The most distinctive residue at this site on the DUF6968 domain-containing protein from Pseudoalteromonas is a glutamate in an acidic loop, which the starting antibody Fv holds by both side chain and backbone. All structures and binding outcomes here are computed rather than measured.

Target: MNELAPISNIFSTLIASREFELFNCTGTEKVTVEIGTPVNDVETVSGYDWRCPIKIIIGSKIINDRACGVDSFQALSIAMNQLIKLRLETIAQEKEATIRLYSEEYDFEL

Starting Fv: VH: EVQLVESGGGLVQPGGSLRLSCAASEFTILLRSLSWVRQAPGKGLEWVSVIKGDGTTYYADSVKGRFTISRDSSKNTLYLQMNSLRAEDTAVYYCARRSLFKKLRYWGQGTLVTVSS VL: DIQMTQPPSPLFASVGDRVTITCRASQSISSYLAWYQQKPGKAPKLLIYKANILQSGVPSRFSGSGSETEFTLTISSLQPDDFATYYCQQGYTDTLTFGQGTKVEIK

The two are predicted to dock like this:
Amino acid sequence: MNELAPISNIFSTLIASREFELFNCTGTEKVTVEIGTPVNDVETVSGYDWRCPIKIIIGSKIINDRACGVDSFQALSIAMNQLIKLRLETIAQEKEATIRLYSEEYDFEL
Amino acid sequence: EVQLVESGGGLVQPGGSLRLSCAASEFTILLRSLSWVRQAPGKGLEWVSVIKGDGTTYYADSVKGRFTISRDSSKNTLYLQMNSLRAEDTAVYYCARRSLFKKLRYWGQGTLVTVSS
Amino acid sequence: DIQMTQPPSPLFASVGDRVTITCRASQSISSYLAWYQQKPGKAPKLLIYKANILQSGVPSRFSGSGSETEFTLTISSLQPDDFATYYCQQGYTDTLTFGQGTKVEIK
Repeated sequence: MNELAPISNIFSTLIASREFELFNCTGTEKVTVEIGTPVNDVETVSGYDWRCPIKIIIGSKIINDRACGVDSFQALSIAMNQLIKLRLETIAQEKEATIRLYSEEYDFEL
Repeated sequence: EVQLVESGGGLVQPGGSLRLSCAASEFTILLRSLSWVRQAPGKGLEWVSVIKGDGTTYYADSVKGRFTISRDSSKNTLYLQMNSLRAEDTAVYYCARRSLFKKLRYWGQGTLVTVSS
Repeated sequence: DIQMTQPPSPLFASVGDRVTITCRASQSISSYLAWYQQKPGKAPKLLIYKANILQSGVPSRFSGSGSETEFTLTISSLQPDDFATYYCQQGYTDTLTFGQGTKVEIK
């Protein structure tokens, strides 16, 4: 039986970027989130699905991830509306911080 | 679901003092910006004060020197200490959570303060 | 402080009408303006922020426009639930200010 290829996290061409702040009792740290062009390389039993890569940069640390969808619209939508929120909330919880944009609490509605 | 519940309102004489509380649930007030907004009976909304996530405070000119905003993170509660109360301080007092673009998305249901002799 | 002015209240309208409510700032506030709806005995409810961004859960018949000093809230087809008082609020400075409110009443 053939196994499906692992889903790639490799970043593509940058299409969008946003700089957030992690704010806690010790101070403020910059977090940059980048979105790459969706890529049609997610192997399935019937063909290929899409992934939308993201990159999260905190100082020297880089986190690569991706959202998947049946087409490029869905992959991009999941990346923007779900994956980035999930990863930023996880990072904020680990650092006992809140996420800010323009020095105000960000509530993930845009 | 995020909730804010105000308490501590009541009848007080001019020159008196009162402390309002705003209990938060489903989020922690530490590191977040919270405001008081009041509304006199039959009148519009008037912003009163904010305590920002870093502890910085601002006040409306009408209450500077008389009102003090504070918080107790261990009780997850916002406070408004109101001193030297005047008849014009009579209002429903709301607490609200401030976020991106300084919008006030979450509001309590308010507590009534009546200042009369 | 930045003064926010809403023209005269009440504004009389019928169900189905297109309703526009204006708000003027005493100085430029860029696009840092929010709109709230309030019904008697209730807390205000956020409708619009950053001049034109619809708060989630708010019906699409509500929209906002404007920048700098002049702003408009539009209700494309007034519903019975929309009879309420509407406030604008500048968020340009930490010392927030509200307009006086515009009450939308049944004609």

Numbering is sequential along each chain, so that glutamate is target Glu105.

Heavy Arg32Asn with light Ser56Gly seems, in the prediction, to hurt binding badly. Heavy Arg32 in CDR-H1 lies against target Thr98 and forms a salt bridge with Glu105, which neutral asparagine cannot do. Light Ser56 only grazes target Glu109. The mutant has no reliable pose, so its new contacts are unknown.

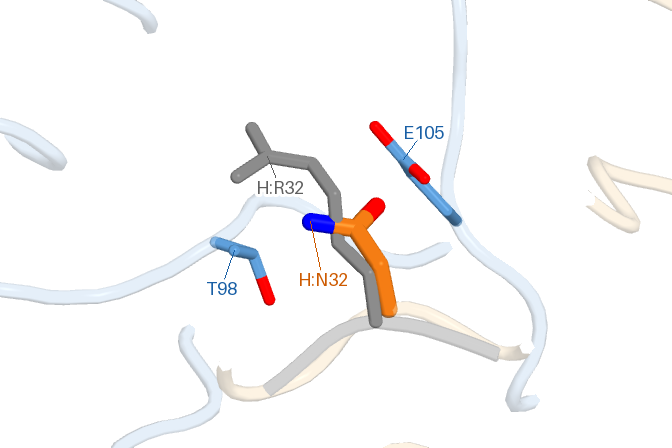
Heavy Arg32Asn overlaid on the earlier pose near target Thr98 and Glu105, with the old side chain gray, the new one orange and the target blue. The close-ups each come from a single predicted structure, whose polar contacts are dashed; a bond that most other predictions lack is treated as absent in the text.

For heavy Arg32Glu/Phe101Tyr, the computed call is that binding is far down. No dependable pose emerges. Glutamate would face target Glu105 with a like charge, while tyrosine adds a hydroxyl to the CDR-H3 ring resting on target Tyr102.

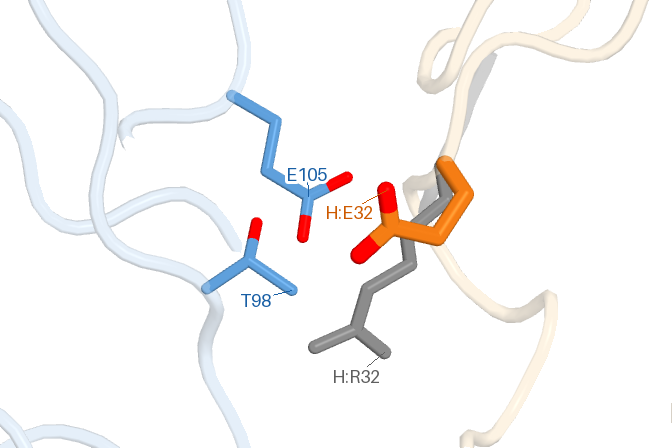
Heavy Arg32Glu overlaid on the earlier pose near target Thr98 and Glu105.

Heavy Arg32His/Asp54Thr likely disfavors complex formation strongly. The model cannot place it convincingly. Histidine is shorter than arginine and mostly neutral, a poor partner for target Glu105, and threonine changes the CDR-H2 residue touching target Phe23.

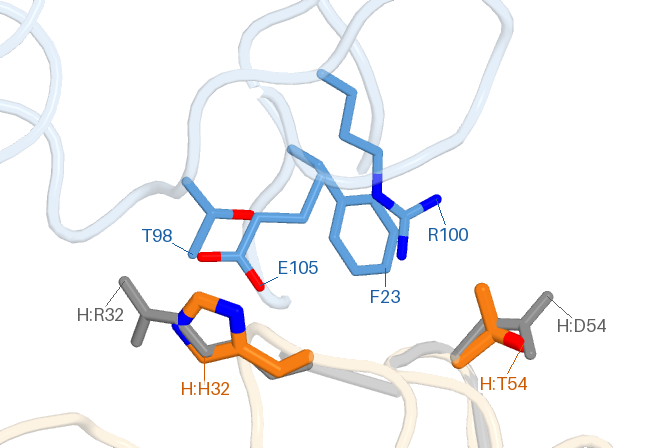
Heavy Arg32His/Asp54Thr overlaid on the earlier pose near target Phe23, Thr98, Arg100 and Glu105.

The heavy Tyr58Glu/Phe101Trp mutant should, by prediction, bind much less tightly than the best design so far. Its pose is unresolved. Heavy Tyr58 in CDR-H2 has no lasting target contact, so I suspect tryptophan fits poorly against target Tyr102.

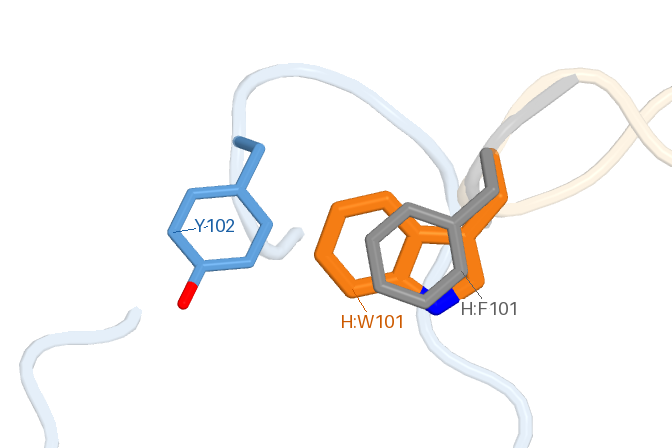
Heavy Phe101Trp overlaid on the earlier pose near target Tyr102.

Once heavy Leu100Tyr and light Tyr49Gln are made, the expected grip is far looser. Heavy Leu100 nestles against target Leu101 and Tyr106 while hydrogen bonding, backbone to backbone, with Glu105. A bulky ring might disturb that fit, but no trustworthy pose confirms it. Light Tyr49, in the framework, only brushes target Glu109 and Leu110.

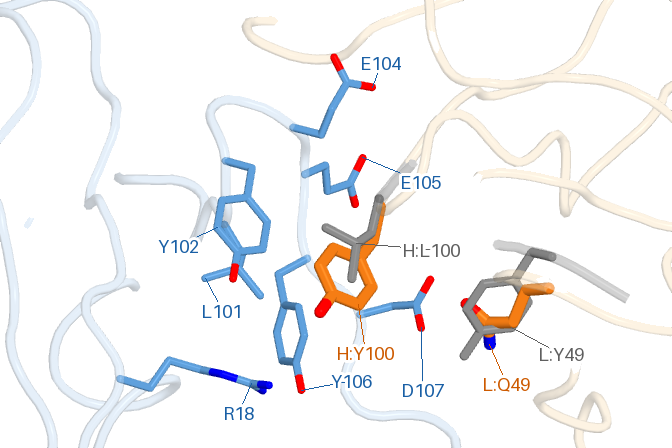
Heavy Leu100Tyr and light Tyr49Gln with target Leu101, Tyr102, Glu105 and Tyr106.

The binder bearing heavy Arg97Ser/Phe101Arg is predicted to stick much worse. It finds no clear pose. These CDR-H3 replacements remove a salt bridge to target Glu105 and the aromatic partner of target Tyr102, and either loss could matter.

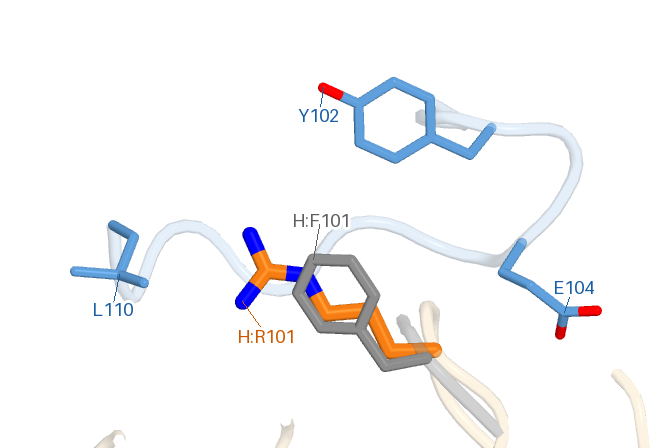
Heavy Phe101Arg overlaid on the earlier pose near target Tyr102, Glu104 and Leu110.

Heavy Phe101Tyr/Lys102His appears in the model to damage binding severely. Its placement is uncertain. Histidine probably cannot sustain the salt bridge from heavy Lys102 to target Glu104, and the ring beside target Tyr102 changes too.

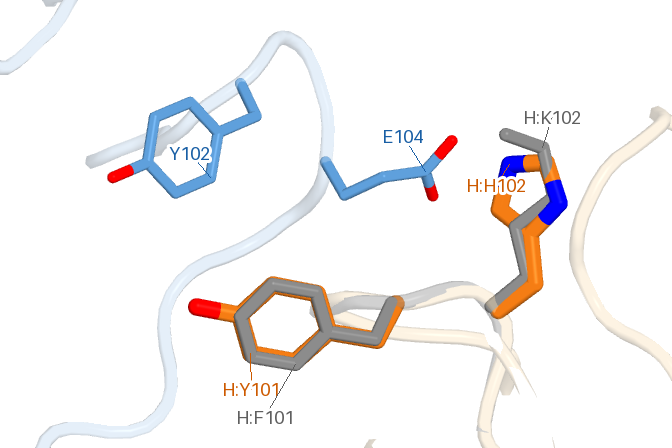
Heavy Phe101Tyr/Lys102His overlaid on the earlier pose near target Tyr102 and Glu104.

The call for heavy Arg32Asn/Arg97Gly is that predicted binding is sharply down. No credible pose results. Both arginines pair with target Glu105, so the mutant plausibly leaves that carboxylate without a countercharge.

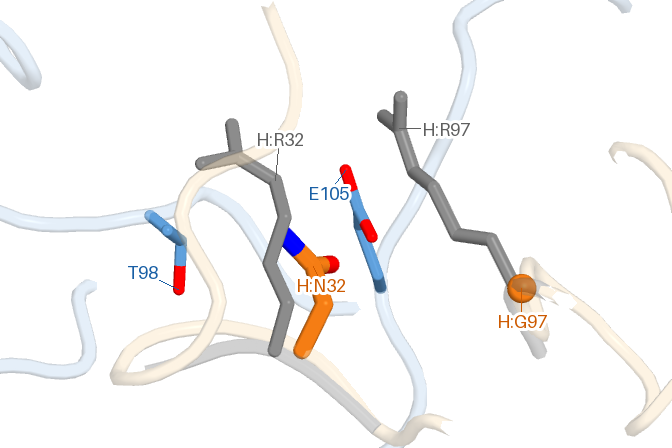
Heavy Arg32Asn/Arg97Gly overlaid on the earlier pose near target Thr98 and Glu105.

Heavy Leu30Lys/Tyr58Glu likely favors complex formation, and it becomes the best design so far. Neither original residue touches the target consistently. Heavy Lys30 now skims target Cys25 and Thr98, Glu58 stays clear, and heavy Leu31 picks up target Ala97. These small shifts hardly explain the gain. Since Glu58 is tolerated here, tryptophan looks the likelier culprit in heavy Tyr58Glu/Phe101Trp.

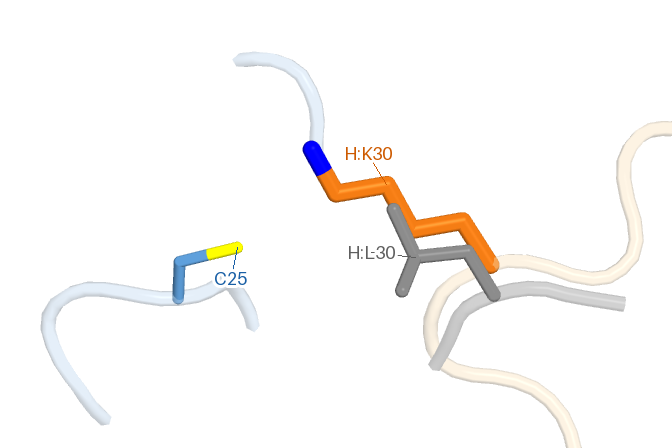
Heavy Leu30Lys beside target Cys25.

The heavy Asp54Glu/Ser99Leu mutant is expected to bind more tightly still, and both replacements are carried forward. Heavy Glu54 keeps target Phe23 and, being longer, reaches Arg100 for a salt bridge. Heavy Leu99 in CDR-H3 trades serine's hydrogen bond to target Asp107 for packing against it, retaining Glu105. Heavy Leu100 gains target Tyr102, while heavy Leu31 lets go of Ala97. Either replacement could be responsible.

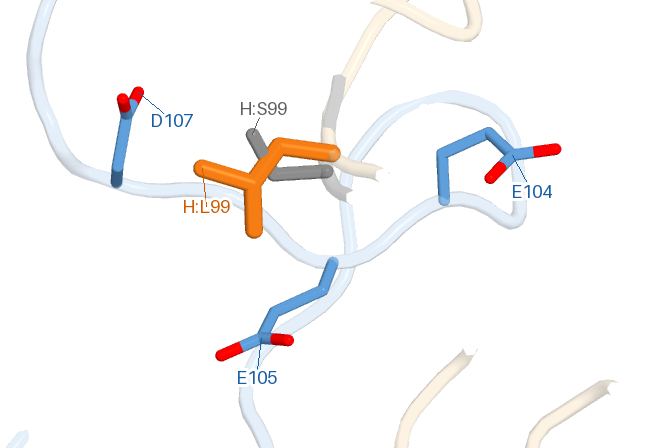
Heavy Ser99Leu beside target Glu104, Glu105 and Asp107.

With heavy Gly53Val/Lys102Leu in place, the modelled grip is much looser than that of the best design so far. Heavy Gly53 in CDR-H2 only skirts target Phe23 and Arg100. Valine presses on Phe23, but the neighboring heavy Glu54 loses its bridge to Arg100. Heavy Leu102 touches target Glu104 without the charge pairing that lysine supplied.

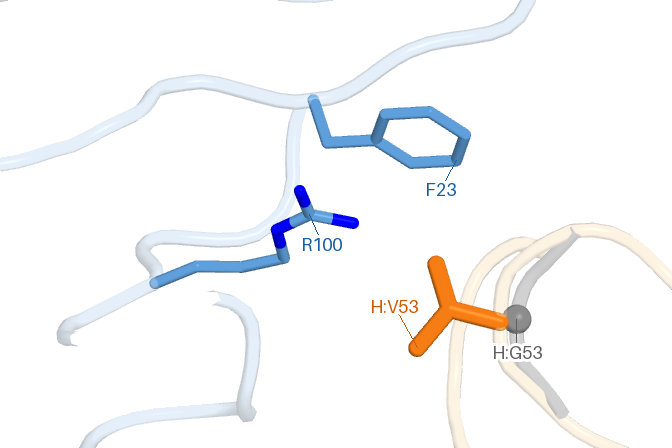
Heavy Gly53Val beside target Phe23 and Arg100.

The binder carrying heavy Glu54Asp/Leu99Gly is computed to stick far worse. It has no settled pose. Aspartate did not bridge to target Arg100 in the starting design, and glycine removes the side chain lying against target Glu105 and Asp107, perhaps loosening the loop as well.

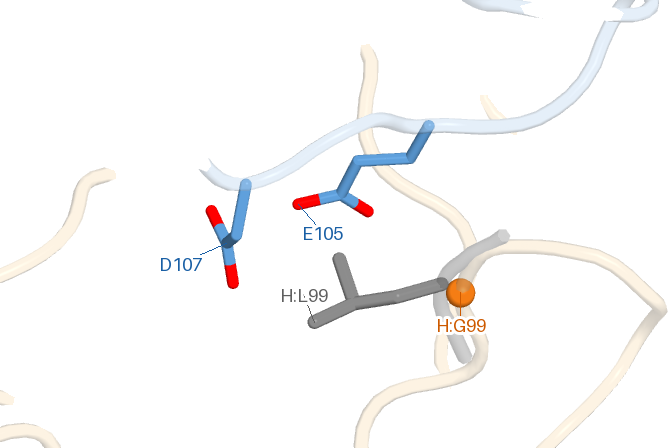
Heavy Leu99Gly beside target Glu105 and Asp107.

Heavy Arg98Leu with light Ser56Tyr seems very harmful to predicted binding. In CDR-H3, heavy Leu98 gives up arginine's salt bridge to target Glu104 and merely grazes Glu105. Light Ser56 in CDR-L2 now hydrogen bonds to target Glu109, which tyrosine only brushes. A new bridge from heavy Lys103 to Glu109 apparently cannot compensate.

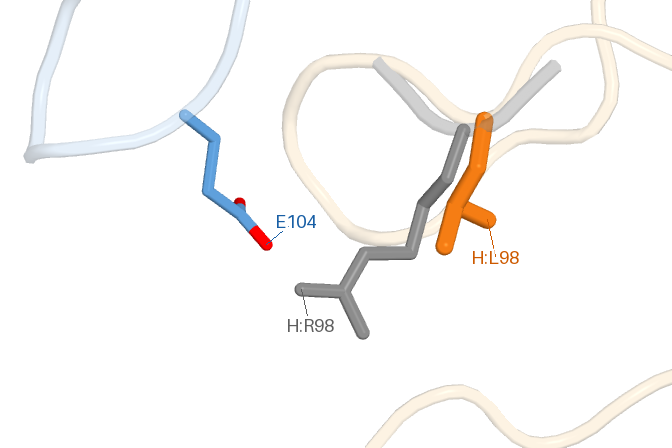
Heavy Arg98Leu beside target Glu104.

For heavy Gly53Met/Leu99Arg, the call is a steep drop in computed binding. Heavy Arg99 adds salt bridges to target Glu105 and Asp107 and a hydrogen bond to the Tyr106 backbone, and heavy Met53 spreads from target Phe23 to Glu105. Yet, as with valine at 53, heavy Glu54 loses target Arg100 and heavy Arg32 loses Thr98. Crowding at 53 may outweigh the added contacts.

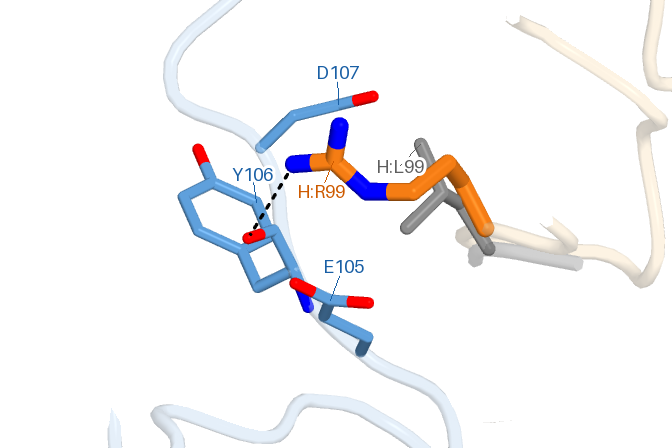
Heavy Leu99Arg beside target Glu105, Tyr106 and Asp107.

Heavy Glu54Ala/Leu99Ser likely works heavily against complex formation. The model offers no firm pose. Alanine cannot pair with target Arg100 and offers Phe23 little surface. Serine at 99 was workable in the starting design, which casts suspicion on alanine without isolating it.

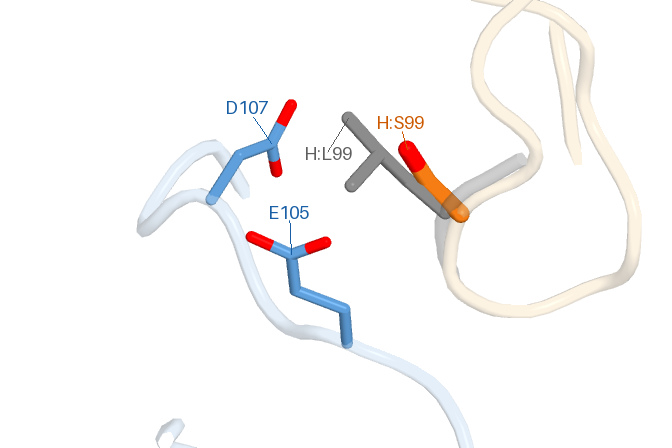
Heavy Leu99Ser overlaid on the earlier pose near target Glu105 and Asp107.

The heavy Phe101Tyr/Arg105Glu mutant should bind much less tightly in the model. Heavy Tyr101 keeps target Tyr102 but loses Leu110. Heavy Arg105, by now only grazing target Asp107, becomes a negative charge close to target Glu109, and heavy Lys103 loses its bridge to Asp107. Repulsion is a plausible contributor.

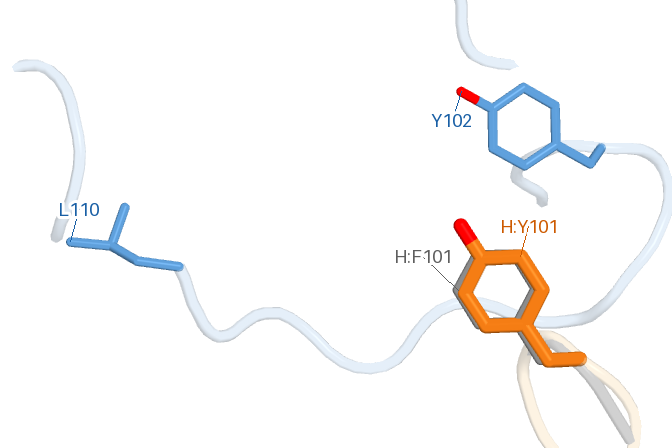
Heavy Phe101Tyr beside target Tyr102 and Leu110.

Once heavy Arg98Lys/Leu100Ala is made, the predicted grip is looser. Heavy Lys98 preserves the bridge to target Glu104, though heavy Lys102 loses its own. Heavy Ala100 keeps the backbone hydrogen bond and target Leu101 and Tyr106, but no longer reaches Tyr102 or Leu110, suggesting it underfills this hydrophobic patch.

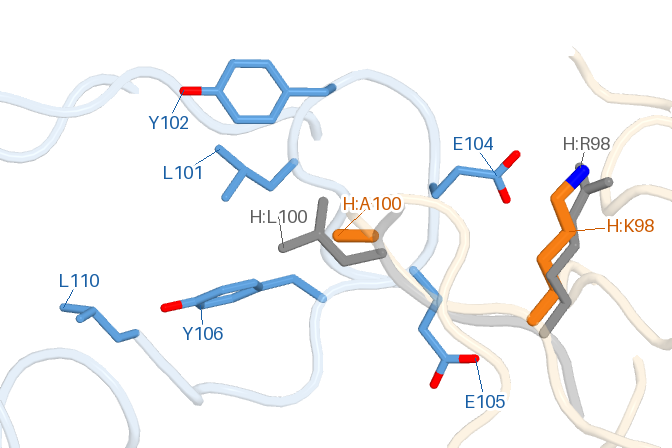
Heavy Arg98Lys/Leu100Ala with target Leu101, Tyr102, Glu104, Tyr106 and Leu110.

The binder bearing heavy Gly53Thr and light Gln55Tyr is expected to stick worse than the best design so far. Heavy Thr53 contacts target Phe23 and hydrogen bonds to Arg100, but heavy Arg32 again loses Thr98, and heavy Leu100 loses Tyr102 and Leu110. Light Tyr55 in CDR-L2 leans on target Glu109 without glutamine's hydrogen bond. Either replacement might unsettle the fit.

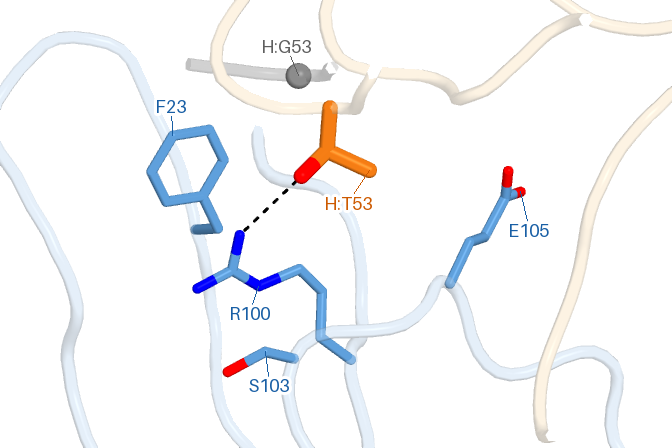
Heavy Gly53Thr beside target Phe23, Arg100, Ser103 and Glu105.

The best design overall carries heavy Leu30Lys/Asp54Glu/Tyr58Glu/Ser99Leu. It is predicted to bind far better than the start, with moderate confidence in its interface.

Final Fv: VH: EVQLVESGGGLVQPGGSLRLSCAASEFTIKLRSLSWVRQAPGKGLEWVSVIKGEGTTEYADSVKGRFTISRDSSKNTLYLQMNSLRAEDTAVYYCARRLLFKKLRYWGQGTLVTVSS VL: DIQMTQPPSPLFASVGDRVTITCRASQSISSYLAWYQQKPGKAPKLLIYKANILQSGVPSRFSGSGSETEFTLTISSLQPDDFATYYCQQGYTDTLTFGQGTKVEIK

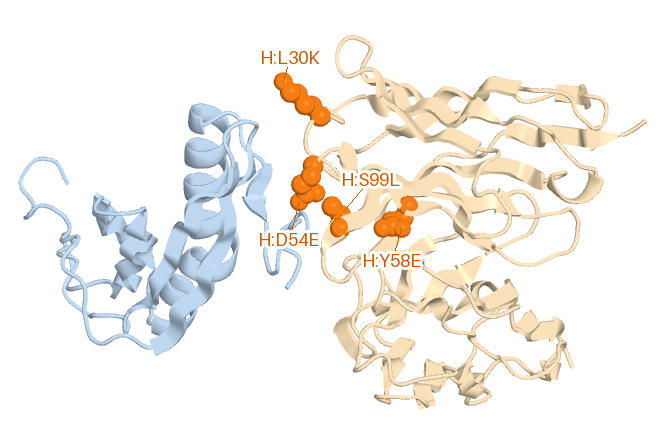
The final complex, with the target pale blue, the binder pale orange and the side chains that differ from the start as orange spheres.

Every mutant pairs replacements, so single-position lessons are inferences. The predictions favor positive charge facing the target's acidic loop: heavy Arg32 and Arg97 for Glu105, Arg98 and Lys102 for Glu104, and Lys103 for Asp107. They favor heavy Leu100 and Phe101 on the patch of target Leu101, Tyr102, Tyr106 and Leu110, with Leu99 alongside. Target Phe23 and Arg100 suit heavy Glu54, with Leu31 also covering Phe23, while target Glu109 suits hydrogen-bond donors at light 49, 55 and 56.

The predictions argue against neutralizing those basic residues, adding acids near the acidic loop, resizing heavy Leu100, replacing heavy Phe101, or putting a side chain on heavy Gly53, even when it makes contacts of its own.